A glutamine on one of the target's helices lies in the middle of this binding site, with nonpolar side chains nearby and a cluster of glutamates to one side. The target is a TlpA family protein disulfide reductase from the Bacteroidota/Chlorobiota group, possibly a single domain of it.

Target sequence: MKIFIVWLVCIGAFAGLRGQETSDVSTLPDVKLKAVSGESVQSGSWRGDSLLVVSFWATWCKPCLIELQTYSGLYADWQAKTGVRLIAVSIDDSRNARKVPAFVKGRNWPFEVVIDENSDLKRAMNVNNVPHTFIIKDGKIVWQHSAFAPGDEEEMEAELLKLSKAD

Starting minibinder, 81 residues: QSSSSSSSSSLRAKMRKQFKELFRIKIMDDDDDDDEVDRRFEEFYRRNLDSIDRIFSDYIKNNGSSKEYSKMRRKFLKLIQ

All structures and binding outcomes here are computed predictions, not measurements. The binder's first helix lies against target K62, L65, I66 and the central Q69. Its third helix runs from target T70, G73 and L74 across to P150 and the acidic E153, E154 and E157.

## Mutant 1: positions 73 and 74

The mutations are R to K at position 73 and R to E at position 74. Binder R73 hydrogen-bonds to target Q69 and T70, while binder R74 rests on target P150 and forms a salt bridge with E154. Predicted affinity falls sharply. The lysine only rests on target T70, the glutamate keeps P150 without the bridge, and binder Q18 and Y69 lose hydrogen bonds. Charge repulsion near target E154 is plausible, but neither mutation is isolated.

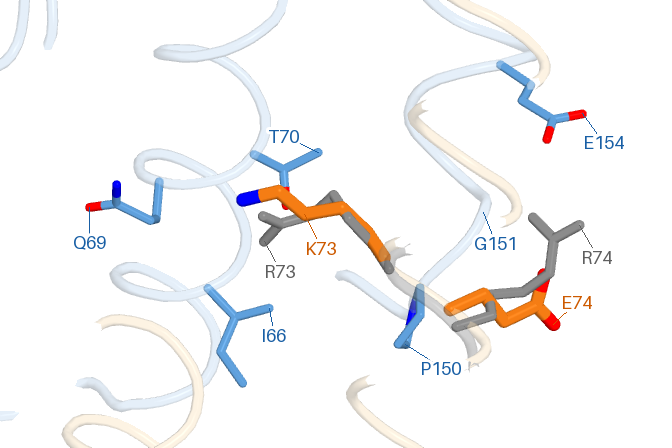
R to K at binder position 73 and R to E at 74, with old side chains gray, new ones orange, and target residues including Q69, T70, P150 and E154 blue. Each close-up shows one of several predicted models, with close polar atoms joined by dashes; some don't hold up in repeat predictions, and the text doesn't count them.

## Mutant 2: position 18

Q becomes H at position 18, where the binder's backbone hydrogen-bonds to target Q69. The mutant ranks far worse. Histidine touches and hydrogen-bonds to Q69, and binder R73 gains a salt bridge to target E153. However, R73 loses its bond to target Q69, and binder Y69 its bond to target T70, so the ring may unsettle its neighbours.

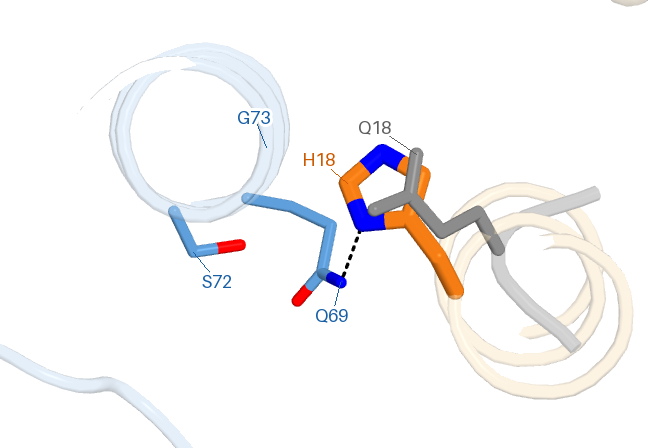
Q to H at binder position 18, beside target Q69, S72 and G73.

## Mutant 3: positions 18 and 25

Q to A at position 18 comes with I to N at position 25. Binder Q18 bonds to target Q69; I25 lies against target K62, L65 and I66, with a backbone bond to K62. The pair comes out far behind in the prediction, with no reliable placement. Polar asparagine probably suits that greasy patch poorly, though the alanine may share the blame.

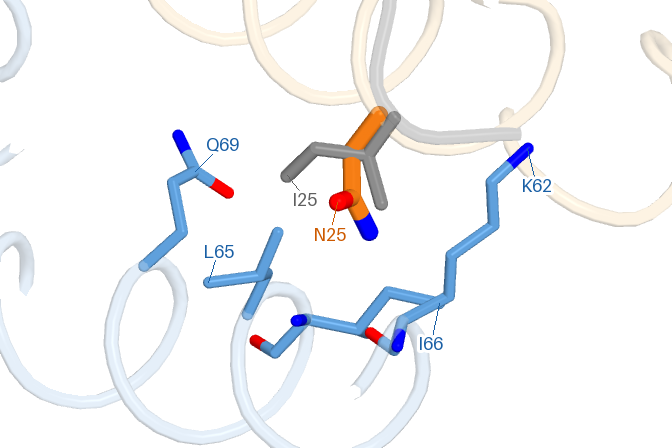
I to N at binder position 25, overlaid on the earlier design, with target K62, L65, I66 and Q69.

## Mutant 4: position 77

Binder L77 sits against target P150, and the mutation is L to R at position 77. The modelled interface deteriorates badly. The binder docks differently, leaving arginine without a consistent partner. A proline ring likely suits a nonpolar neighbour better than a charged one.

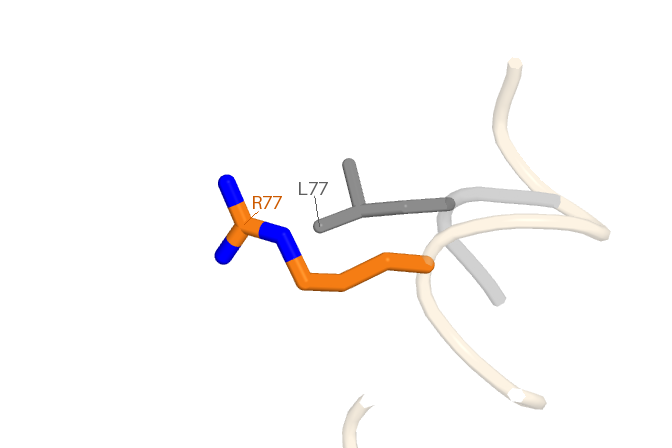
L to R at binder position 77, with the binders overlaid and no target residue near enough to draw.

## Mutant 5: position 21

E to L at position 21 replaces a glutamate that touches target Q69 and pairs with R107. Predicted affinity falls steeply, and the binder's placement becomes uncertain. Leucine cannot form the salt bridge and may be ill suited to these polar surroundings.

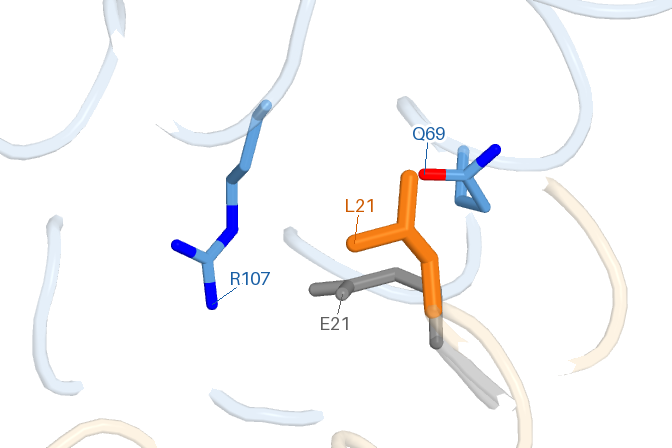
E to L at binder position 21, near target Q69 and R107.

## Mutant 6: position 28

M changes to L at position 28, a loop residue whose backbone hydrogen-bonds to target K62. This ranks far worse. The binder shifts, and leucine makes no lasting contact. Leucine has the same backbone groups, so the contacts do not explain the result.

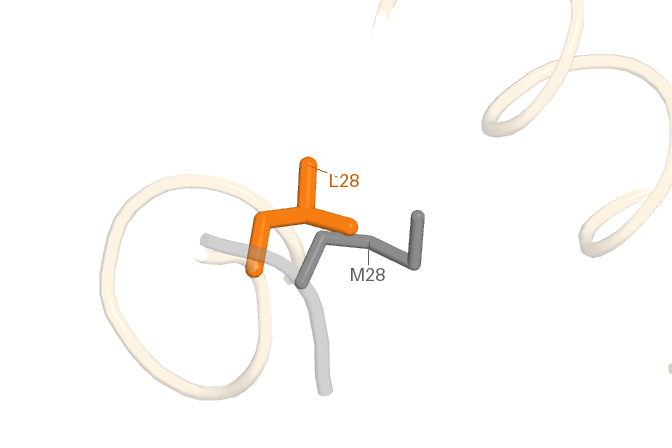
M to L at binder position 28, with the binders overlaid and no target residue in view.

## Mutant 7: position 70

Binder S70 hydrogen-bonds to target E153 and lies against E154. With S to T at position 70, the design comes out behind in the prediction. It adopts another pose, in which threonine has no stable contact. The hydroxyl survives, so the added methyl may crowd the site or strain the helix.

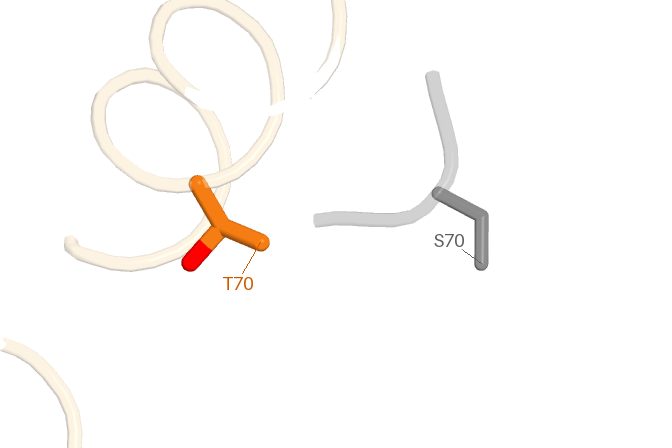
S to T at binder position 70, with the binders overlaid and no target residue close by.

## Mutant 8: position 18

Q to Y at position 18 alters the residue whose backbone bonds to target Q69. Predicted affinity falls heavily, and no dependable pose emerges. Taken with histidine, this suggests that rings fit poorly here.

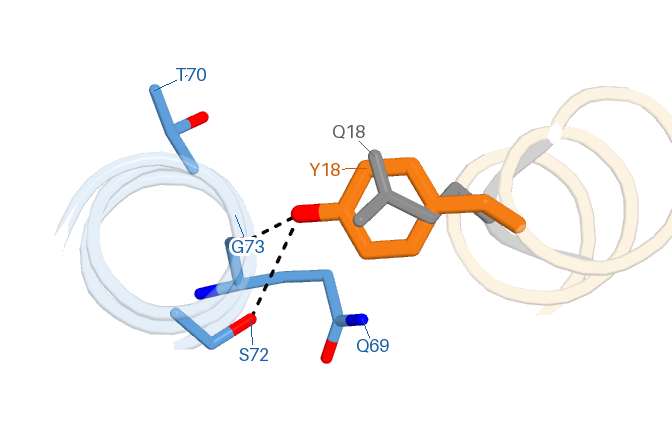
Q to Y at binder position 18, with target Q69, T70, S72 and G73.

## Mutant 9: position 74

R to W at position 74 exchanges the arginine that touches target P150 and bridges to E154. The modelled interface deteriorates. Tryptophan spreads over target F148, A149, P150 and E153, hydrogen-bonding to the last. Yet the salt bridge goes, binder S70 and L77 lose packing, and binder Y69 loses its hydrogen bond. The broader contact apparently does not repay those losses.

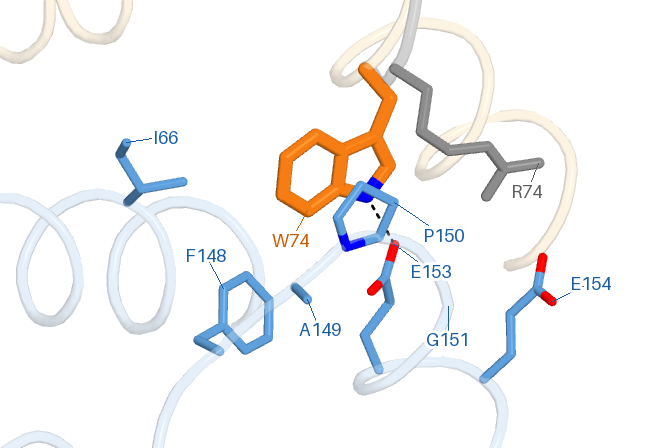
R to W at binder position 74, among target F148, A149, P150, E153 and E154.

## Mutant 10: positions 69 and 74

This mutant combines Y to R at position 69 with R to K at position 74. Binder Y69 covers target T70, G73 and L74 and bonds to the T70 backbone; binder R74 meets target P150 and E154. It ranks far worse and cannot be placed with confidence. Lysine preserves the charge, making the lost ring a suspect, but the effects cannot be separated.

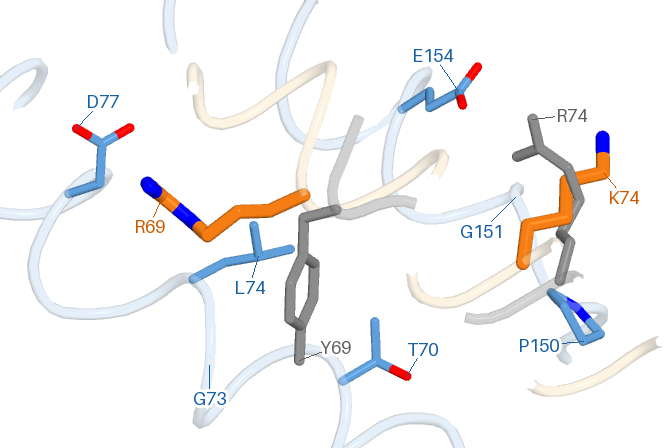
Y to R at binder position 69 and R to K at 74, with target T70, G73, L74, P150 and E154.

## Mutant 11: position 69

Y to L at position 69 swaps the ring lying over target G73 and L74 for a branched side chain. Predicted affinity falls a long way, with no trustworthy pose. Nonpolar character alone seems insufficient, perhaps because the surface over a glycine favors a flat partner.

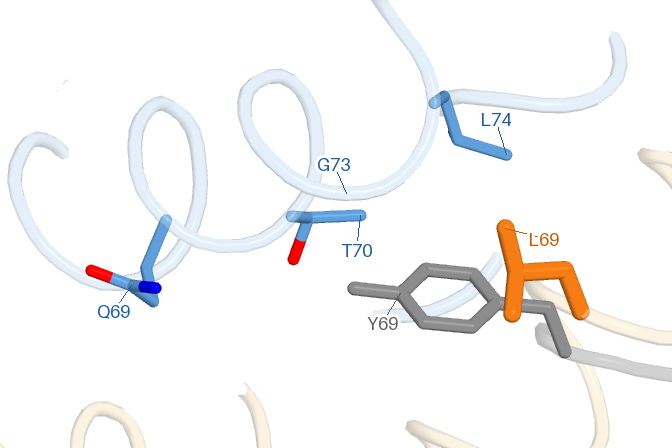
Y to L at binder position 69, facing target T70, G73 and L74.

## Mutant 12: position 69

The same tyrosine, with its bond to the target T70 backbone, undergoes Y to N at position 69. The design comes out far behind in the prediction and has no settled placement. Asparagine can hydrogen-bond, but is probably too small and polar to cover target G73 and L74.

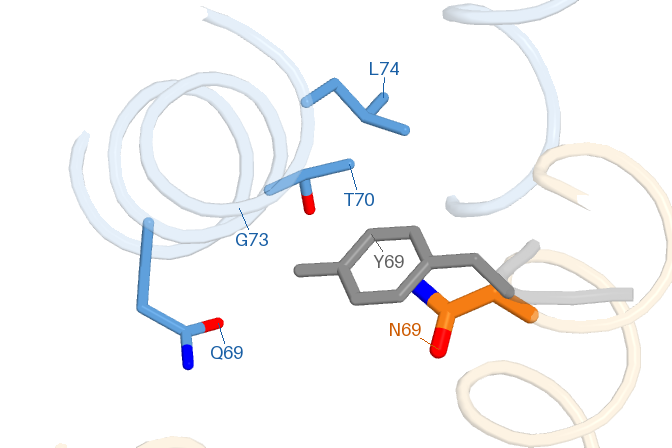
Y to N at binder position 69, opposite target T70, G73 and L74.

## Mutant 13: positions 66 and 70

S to Q at position 66 and S to D at position 70 replace serines that hydrogen-bond to target E157 and E153, respectively. The modelled interface deteriorates severely, leaving the pose in doubt. Aspartate may be repelled by the glutamates, and glutamine may be too long; either could be responsible.

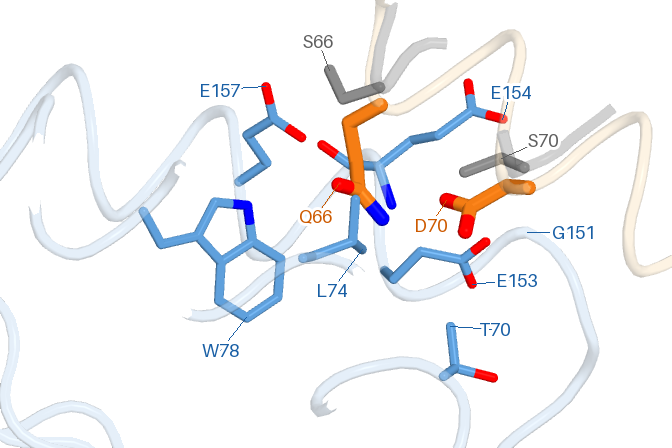
S to Q at binder position 66 and S to D at 70, overlaid on the earlier design, near target E153, E154 and E157.

## Mutant 14: position 22

Binder L22 leans on target I66. After L to R at position 22, predicted affinity falls. The binder settles differently and arginine finds no regular partner, probably because a charged group is a poor match for isoleucine. The starting sequence remains the best design so far.

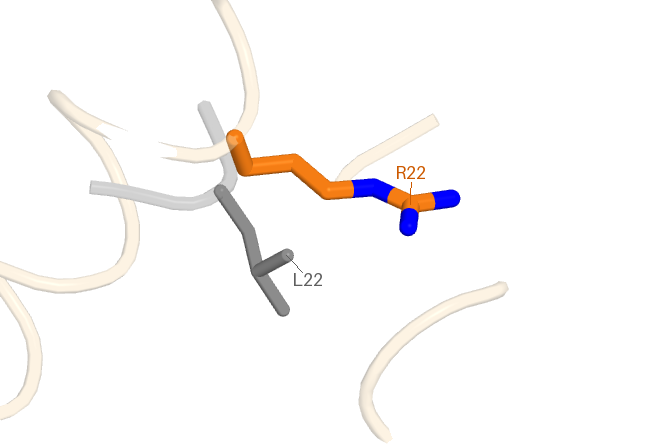
L to R at binder position 22, with the binders overlaid and no target residue within drawing range.

## Mutant 15: positions 30 and 73

D to P at position 30 accompanies R to Y at position 73. Binder D30, in a loop, only grazes target T59, whereas R73 touches and hydrogen-bonds to target Q69 and T70. The mutant ranks better, and both mutations are carried forward.

Tyrosine lies against the same target residues and bonds to the Q69 backbone, while proline has no persistent contact. Binder S70 gains packing against target E153, although binder Q18 and Y69 lose their hydrogen bonds. Tyrosine may fit better, or proline may stiffen the loop; the credit cannot be assigned.

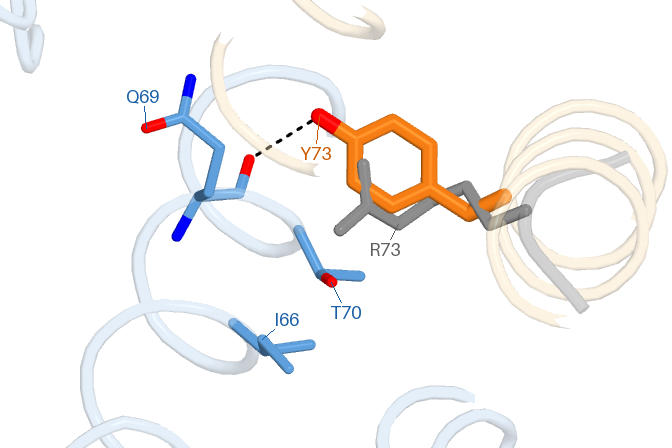
R to Y at binder position 73, beside target I66, Q69 and T70.

## Mutant 16: position 69

In the best design so far, binder Y69 rests on target G73 and L74 without a hydrogen bond. Y to F at position 69 removes its hydroxyl. Predicted affinity rises, and the mutation is kept. Phenylalanine holds the same contacts, though binder E21 loses its salt bridge to target R107. Shedding an unpaired hydroxyl may help, and the arginine, leucine and asparagine results fit a need for the ring itself.

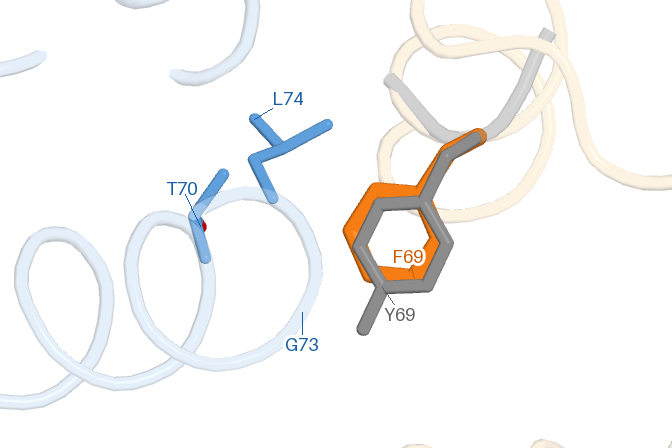
Y to F at binder position 69, with target T70, G73 and L74.

## Mutant 17: position 73

Y to N at position 73 replaces the ring that touches target Q69 and T70 and bonds to the Q69 backbone. The modelled interface improves, making this the best design so far. Asparagine touches and hydrogen-bonds to target T70, while binder Q18 now lies against target Q69 and bonds to its backbone. The smaller side chain may leave Q18 room to engage.

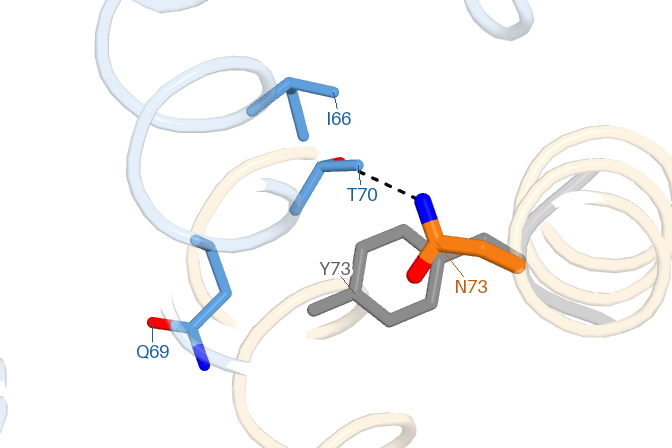
Y to N at binder position 73, near target I66, Q69 and T70.

## Mutant 18: position 2

S to L at position 2 changes a loop residue with no regular target contact. The ranking is essentially unchanged, and the mutation is not kept. Leucine likewise stays out of the interface.

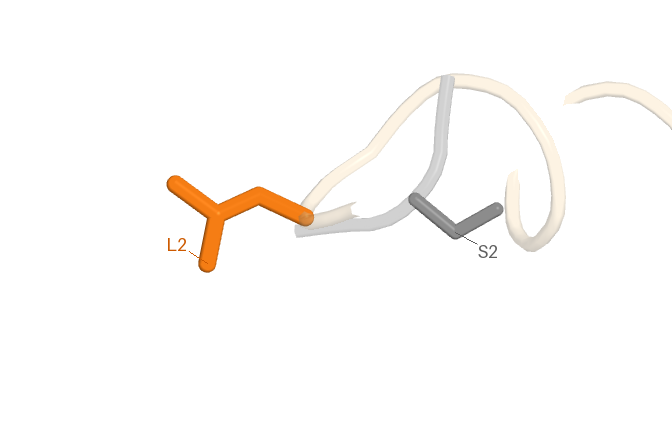
S to L at binder position 2, with no target residue near enough to show.

## The overall best and what the target favors

Mutant 17 is the overall best, carrying P30, F69 and N73. It ranks far better than the start, and its interface is predicted with confidence.

Final sequence: QSSSSSSSSSLRAKMRKQFKELFRIKIMDPDDDDDEVDRRFEEFYRRNLDSIDRIFSDYIKNNGSSKEFSKMNRKFLKLIQ

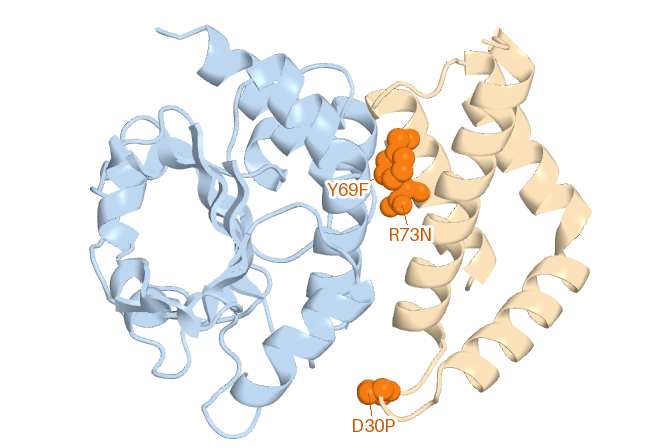
The final complex, with the target pale blue, the binder pale orange, and side chains that differ from the start as orange spheres.

On the binder's first helix, the predictions favor glutamine at 18 to hydrogen-bond with target Q69, and glutamate at 21 beside it, even though the final design lacks the bridge to target R107. Nonpolar L22 and I25 complete this side, with L22 now against target Q69 and I25 spanning K62, L65, I66 and Q69.

On the third helix, they favor phenylalanine at 69 over target G73 and L74, and a compact hydrogen-bonding residue at 73 facing target T70. Serines at 66 and 70 and arginine at 74 suit the target's glutamates, while leucine at 77 covers target I66 and P150.

The predictions argue against rings at binder position 18, loss of the ring at 69, arginine at 22 or 77, and tryptophan at 74. Acidic residues at 70 or 74 and asparagine at 25 are suspect too, although they appear only in paired mutations. Even modest swaps, such as leucine at 28 or threonine at 70, can displace the modelled binder.